Tuning a minibinder against a BC1872 family protein

This site on a BC1872 family protein from an unclassified Paenibacillus mixes greasy side chains with acids, bases and exposed backbone. A binder has to cover the nonpolar surface without stranding polar groups or crowding like charges together. Nothing here has been assayed: all structures and effects on binding are a model's predictions.

Target sequence: MTREQIIDKWETLDPRARDAWVALAVFKWRIMGDQIFPPEGEQLRSSKVQYEDGRFSIILPNYTTDIAAAWTVVDESAKWGGMQIGCYGKPDARYYEVYTYTDTHPYSYPIDITKETAPEAIGLAAIIAKLSTAK

Starting binder, 74 residues: MEKELVEKFLEVGKEVFGENYDEEKFLKDLEELKKDYSEKELQNLLDDLEEMKNMSKEDFEYFHKIVVKQVLGQ

Computed backbone of the complex, before any changes:
Amino acid sequence: MTREQIIDKWETLDPRARDAWVALAVFKWRIMGDQIFPPEGEQLRSSKVQYEDGRFSIILPNYTTDIAAAWTVVDESAKWGGMQIGCYGKPDARYYEVYTYTDTHPYSYPIDITKETAPEAIGLAAIIAKLSTAK
Amino acid sequence: MEKELVEKFLEVGKEVFGENYDEEKFLKDLEELKKDYSEKELQNLLDDLEEMKNMSKEDFEYFHKIVVKQVLGQ
Repeated sequence: MTREQIIDKWETLDPRARDAWVALAVFKWRIMGDQIFPPEGEQLRSSKVQYEDGRFSIILPNYTTDIAAAWTVVDESAKWGGMQIGCYGKPDARYYEVYTYTDTHPYSYPIDITKETAPEAIGLAAIIAKLSTAK
Repeated sequence: MEKELVEKFLEVGKEVFGENYDEEKFLKDLEELKKDYSEKELQNLLDDLEEMKNMSKEDFEYFHKIVVKQVLGQ
């Protein structure tokens, strides 16, 4: 996908679909049979919650709305050169800028994303880093 | 890749997805995963798929809907 295609798709997604896309692009979550899975083995067990009736669900972190979850994306970005995160503007009109690189060609294709919240900027920048082509 | 392992994937997949099972699509997804996965890693995936039998039905449908309609855009 091009950077523009990723941005256009991102704008059509609700927050939980954005979170799923971060999991797939950044954390190697998988799709099999149109269902999402945490990474195999140990991570499936650490990414689930068990209900009182003995059934379970998966824990999809709120990567794009929760700063603690978004920070795990920042930590993961160390594998492709890390992220610079700036908070700017006035207290009542803040914006956040995330600067990073593409995974395949670090330092060759800078990524610069600005959003009104840090988790959103981090999430989108990371998806572009992992999925964008050189265009 | 062992024929037996693929046959186990198909059997478990049919049980997990039930009425929504699409064997052709499931095989496509499996063939793509096989490109990057060892036989041990594929066995771990099969174990994960087996665990999905016990997933909350409401939550399974919720995540399936997000994946199909938004992430995949189908």

Each mutant is built on the best design so far, the incumbent, and compared with it. Substitutions are always in the binder.

1. E41Q+H64R changes two residues facing target acids: Glu41 in helix 3 lies close to Glu40, and His64 in helix 4 rests on Asp34. Where these substitutions are made, predicted affinity climbs, and the mutant becomes the incumbent. Gln41 hydrogen-bonds to target Glu40, while Arg64 lies against target Asp34. Removing a repulsion and adding positive charge probably suit these acids, though neither change is tested alone.

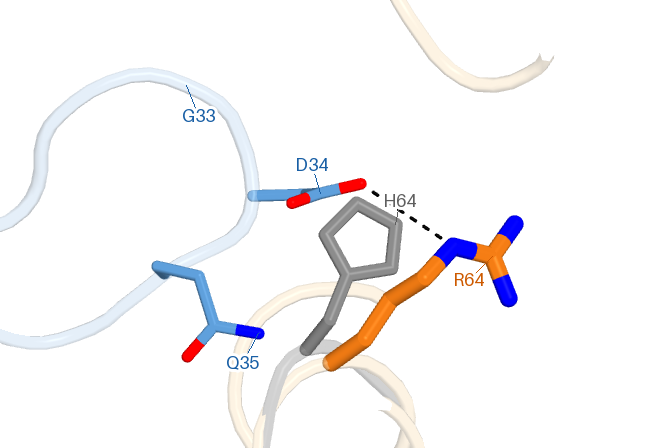
H64R beside target Asp34 and Gln35, with the old side chain gray, the new one orange and target residues blue. Dashes in these pictures mark polar contacts in a single prediction; a bond that most other predictions lack is treated as absent in the text.

2. N54Y+F63W replaces Asn54, which ends helix 3 and hydrogen-bonds to the backbone of target Gly54 and Phe56, and Phe63 in helix 4, which touches target Ile58 and Leu60. Predicted binding is probably indistinguishable from the incumbent's, so neither is kept. Tyr54 leans on target Phe56 without those hydrogen bonds, and Trp63 retains only Leu60. New packing may offset the losses.

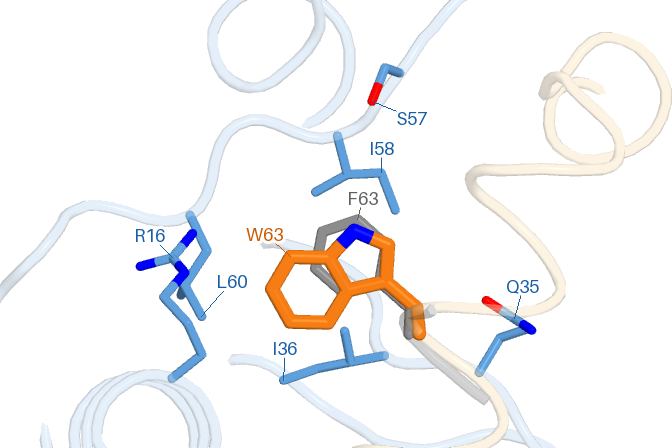
F63W near target Ile36, Ile58 and Leu60.

3. S56E+F60W alters Ser56, a loop residue that touches target Tyr51 and pairs backbones with Phe56, and Phe60 in helix 4, which rests on target Gln35 and hydrogen-bonds to it through the binder's backbone. In this variant, the binder's modelled hold is far weaker. Trp60 keeps both contacts, while Glu56 trades serine's for a salt bridge to target Arg55. Lost backbone pairing or the bulkier ring could be responsible.

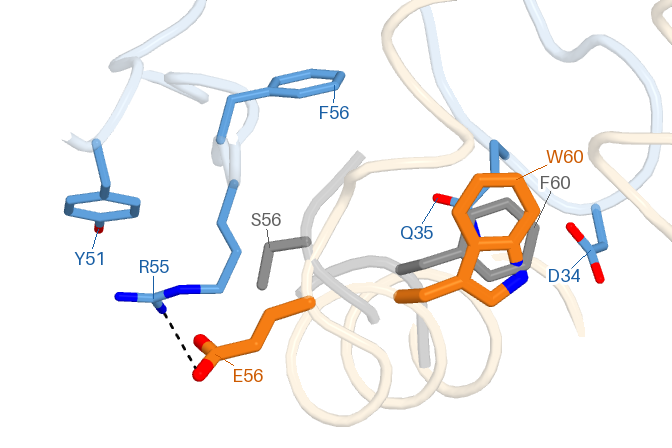
S56E+F60W with target Gln35, Tyr51, Arg55 and Phe56.

4. L49D+F60T replaces Leu49 in helix 3, which meets target Phe37, along with the ring lying on target Gln35. The binder bearing this pair is predicted to engage far less tightly than the incumbent. No reliable pose emerges, so its contacts are unknown. Burying a carboxylate beside an aromatic ring is generally costly, and threonine offers less surface than phenylalanine.

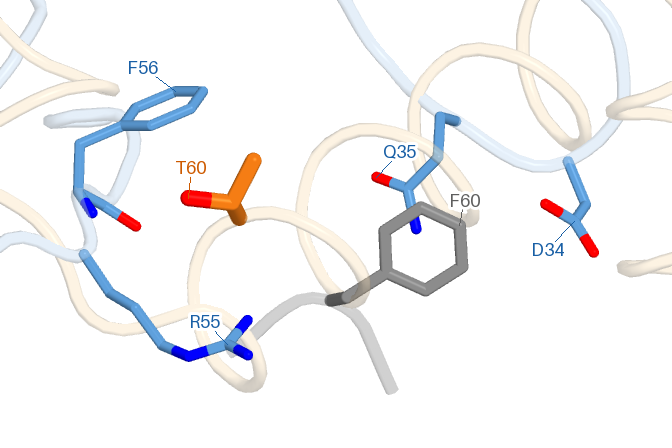
F60T laid onto the incumbent's pose, near target Asp34 and Gln35.

5. D48E+D59N lengthens Asp48 in helix 3, which touches target Gly41 and Leu44, and neutralizes Asp59 in helix 4, which hydrogen-bonds to target Tyr51 and Ser57. Carrying both, the modelled complex appears less stable than the incumbent. Glu48 forms a salt bridge with target Arg30, and Asn59 exchanges its predecessor's hydrogen bonds for one to the target's Ile58 backbone. Even conservative changes may upset a precise polar fit.

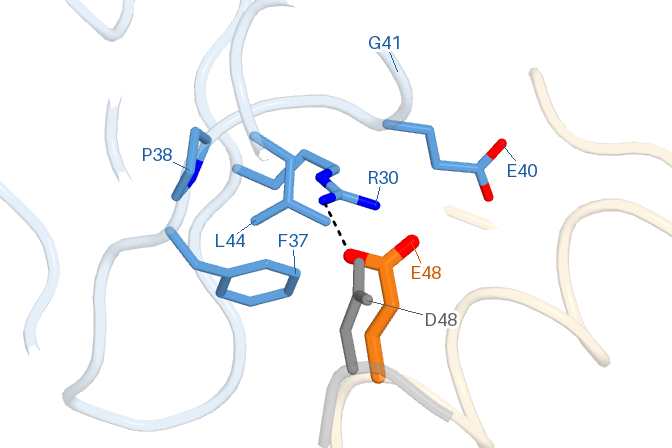
D48E among target Arg30, Gly41 and Leu44.

6. F17Y+F60M adds a hydroxyl to Phe17 in helix 1, which lies along target Gly33, Asp34 and Gln35, and replaces Phe60, also on Gln35. Where these changes are made, computed affinity falls steeply. Tyr17 hydrogen-bonds to the backbone of target Met32, but Met60 only grazes Gln35. A flexible chain may be a poor substitute for the flat ring.

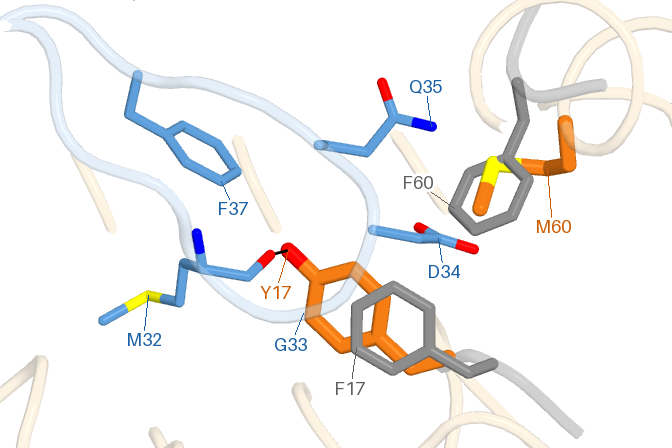
F17Y+F60M around target Met32, Asp34 and Gln35.

7. M52Q+F60K puts polar side chains in place of Met52 in helix 3, which touches target Phe37, and Phe60, against target Gln35. The prediction flags this mutant as probably far looser than the incumbent. Gln52 hydrogen-bonds to target Gln35 and Ser46, while Lys60 finds no lasting partner. The new bonds apparently cannot repay the lost nonpolar contact.

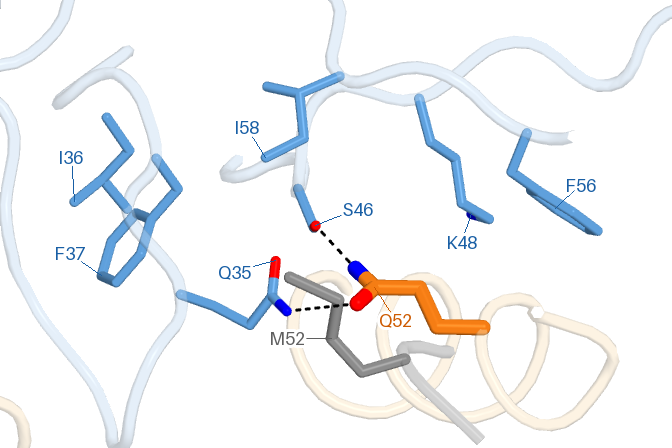
M52Q with target Gln35, Phe37, Ser46 and Lys48.

8. F17Y+M55I changes Phe17, beside target Gly33 to Gln35, and the loop residue Met55, which covers target Phe56, Ser57 and Ile58 and bonds through its backbone to Arg55. In this variant, the predicted hold is much weaker. Tyr17 again reaches the target's Met32 backbone, but Ile55 loses Ser57 and the Arg55 bond. Isoleucine branches close to the main chain and may distort the loop.

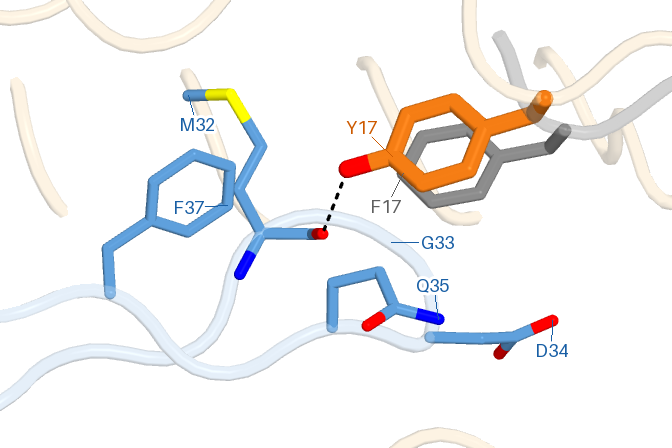
F17Y beside target Met32, Gly33 and Gln35.

9. D29W+N54K replaces two partners of the target's backbone: Asp29 in helix 2 hydrogen-bonds to Gly33, and Asn54 to Gly54 and Phe56. The binder bearing them is expected to engage far less tightly than the incumbent. Lys54 keeps the Phe56 bond. Trp29 gives up Gly33 and settles on target Met32, from which binder Phe26 and Leu33 withdraw, suggesting that the large ring crowds them out.

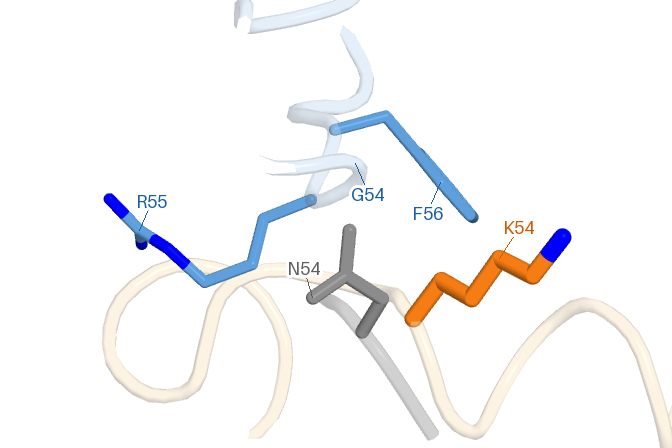
N54K beside target Gly54, Arg55 and Phe56.

10. F60K+F63L removes two rings from helix 4, the first on target Gln35 and the second on target Ile58 and Leu60. Carrying this pair, the computed complex appears far less stable than the incumbent. Yet Lys60 keeps the Gln35 contacts, and Leu63 keeps its partners and adds target Ile36. These local contacts do not explain the drop, though binder Leu33 and Tyr37 lose interactions elsewhere.

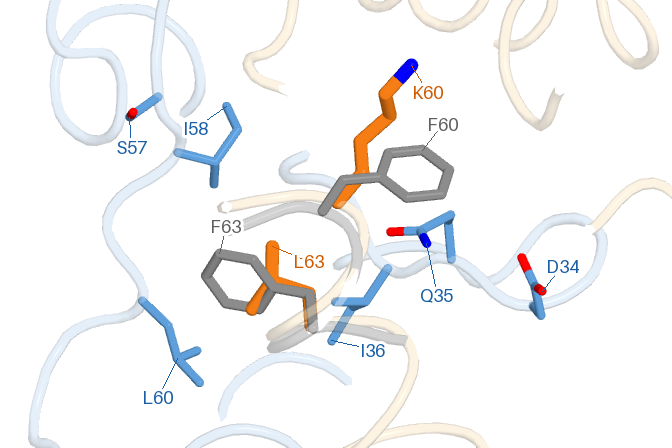
F60K+F63L with target Gln35, Ile36, Ile58 and Leu60.

11. F17H+L49N raises polarity at Phe17, along target Gly33 to Gln35, and at Leu49, against target Phe37. Where both are changed, predicted affinity drops sharply. The binder cannot be placed with confidence. As with aspartate, a polar group at position 49 may spoil a hydrophobic contact, although His17 could contribute.

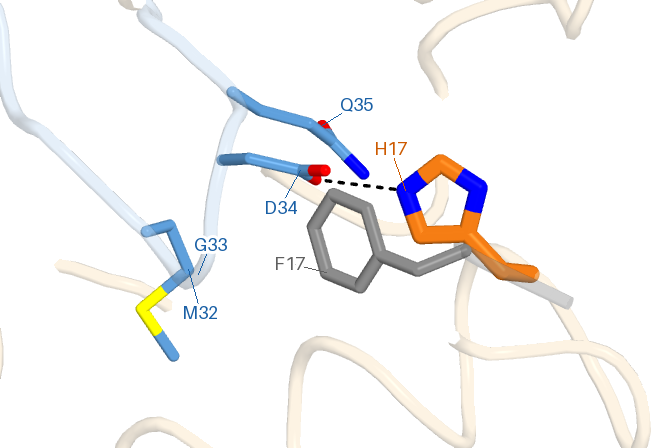
F17H near target Gly33, Asp34 and Gln35.

12. L30N+K53Y alters Leu30 in helix 2, which touches target Met32, and Lys53 in helix 3, which just brushes target Arg55. In this variant, the computed hold is far weaker. There is no dependable pose to inspect. Asparagine is polar and a poor helix former, so it might disturb either helix 2 or the packing around Met32.

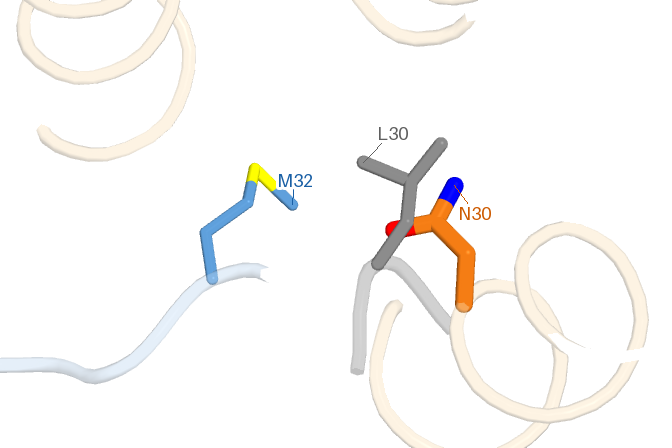
L30N laid onto the incumbent's pose, beside target Met32.

13. Y21F+L33I changes Tyr21, a loop residue with no persistent target contact, and Leu33 in helix 2, which touches target Arg30 and Met32. The binder bearing them is predicted to engage more tightly than the incumbent, and replaces it. Phe21 stays off the target, Ile33 keeps Met32, and binder Leu49 now reaches Met32 too. The backbone of binder Lys53 also bonds to target Arg55. The benefit may come indirectly, from repacking within the binder.

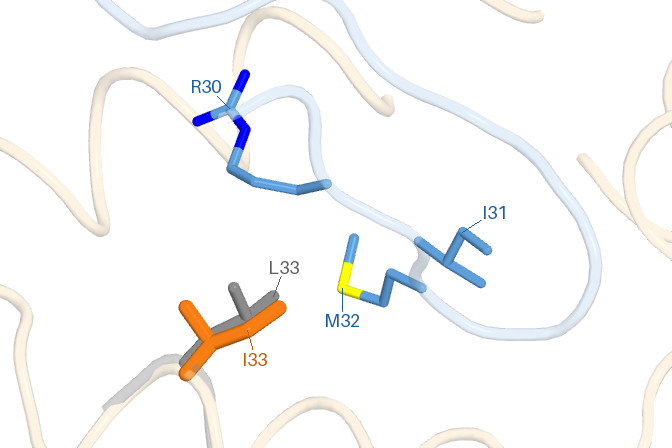
L33I with target Arg30, Ile31 and Met32.

14. F17N+F63M removes the rings of Phe17, along target Gly33 to Gln35, and Phe63, on target Ile58 and Leu60. Carrying both substitutions, the modelled complex appears about as stable as the incumbent, which stays. Both new side chains merely skim the target, while binder Leu30 gains contact with target Met32 and binder Asp36 forms a salt bridge to target Arg30. Neither ring seems essential, perhaps because other contacts compensate.

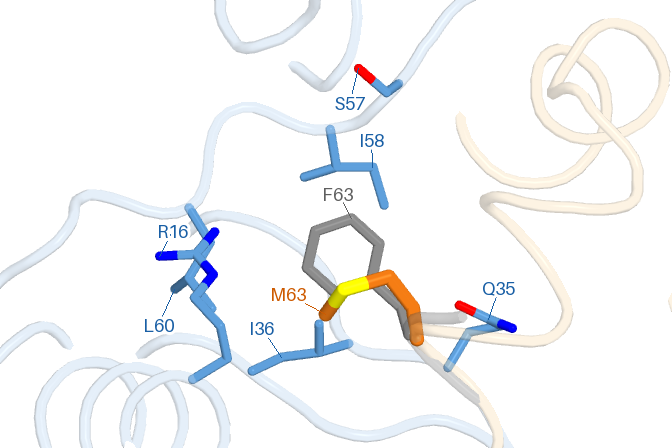
F63M near target Gln35, Ile36, Ile58 and Leu60.

15. F17Y+N54Y puts tyrosine in place of Phe17, still along target Gly33 to Gln35, and Asn54, which now both touches target Phe56 and pairs with its backbone. Where these substitutions are made, predicted affinity climbs, and both are kept. Tyr17 hydrogen-bonds to the target's Met32 backbone, and Tyr54 preserves both Phe56 interactions. The added bond and broader packing may each help. The earlier losses with F17Y therefore probably reflect its companion substitutions, although the incumbent has also changed.

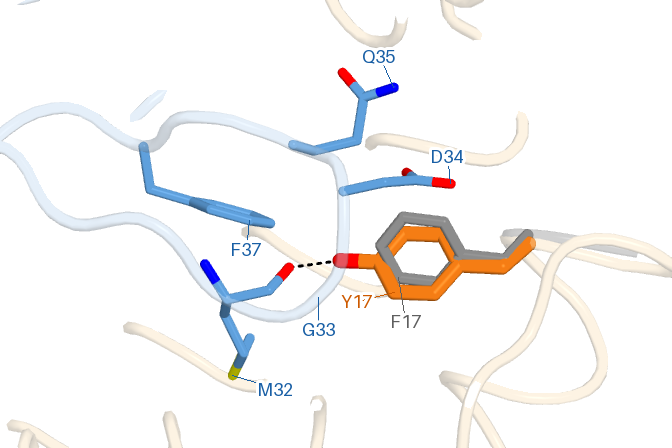
F17Y with target Met32, Gln35 and Phe37.

16. D29K+V71I reverses the charge of Asp29, which touches target Ile31 and Met32 and bonds to the Gly33 backbone, and enlarges Val71 in helix 4, which contacts target Lys9 and Ala17. The prediction marks this mutant as probably much looser than the incumbent. Lys29 loses the Gly33 bond and scarcely meets the target, while Ile71 keeps its backbone bond to Lys9 but shifts onto target Trp21. D29W also lost the Gly33 bond, making that a plausible cause.

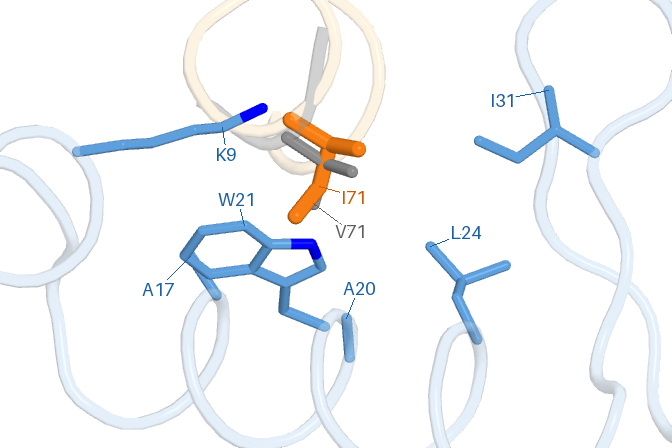
V71I among target Lys9, Ala17 and Trp21.

The best design overall is mutant 15, which carries F17Y+Y21F+L33I+E41Q+N54Y+H64R and is predicted to bind far better than the starting binder.

Final sequence: MEKELVEKFLEVGKEVYGENFDEEKFLKDLEEIKKDYSEKQLQNLLDDLEEMKYMSKEDFEYFRKIVVKQVLGQ

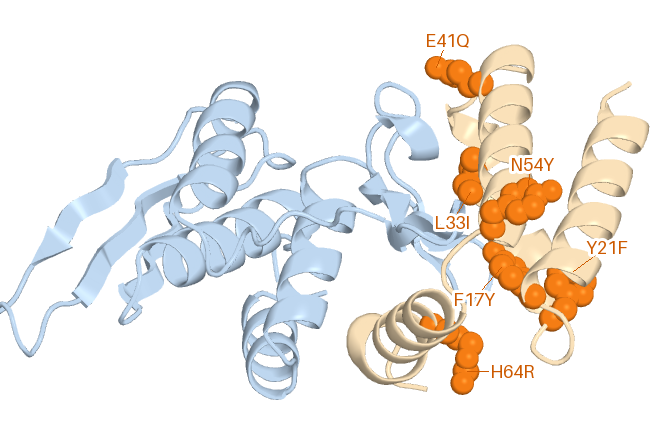
The whole final complex, with the target pale blue, the binder pale orange and side chains that differ from the start as orange spheres.

Because substitutions came in pairs, what this target wants at any one position is an inference. The predictions favor a nonpolar cover for target Met32 and Phe37, supplied by binder Phe9, Phe26, Ile33, Leu45, Leu49 and Met52. They also favor Phe60 against target Gln35: every mutant that replaces it fares far worse, even with tryptophan.

Around this cover, the predictions favor hydrogen bonds to the target's backbone, from binder Tyr17 to Met32, Asp29 to Gly33, and Tyr54 and Ser56 to Phe56. Binder Met55 is best retained in the loop, as are the aspartates at 48 and 59. Neutral Gln41 and basic Arg64 appear to suit the target's acids, while binder position 63 seems to accept other large nonpolar side chains.

The predictions argue against polar replacements at binder positions 30, 49 and 52, bulk or positive charge at 29, and changes at 55 or 56 that break the loop's backbone bonds. A new salt bridge or hydrogen bond is most promising when the surrounding contacts survive.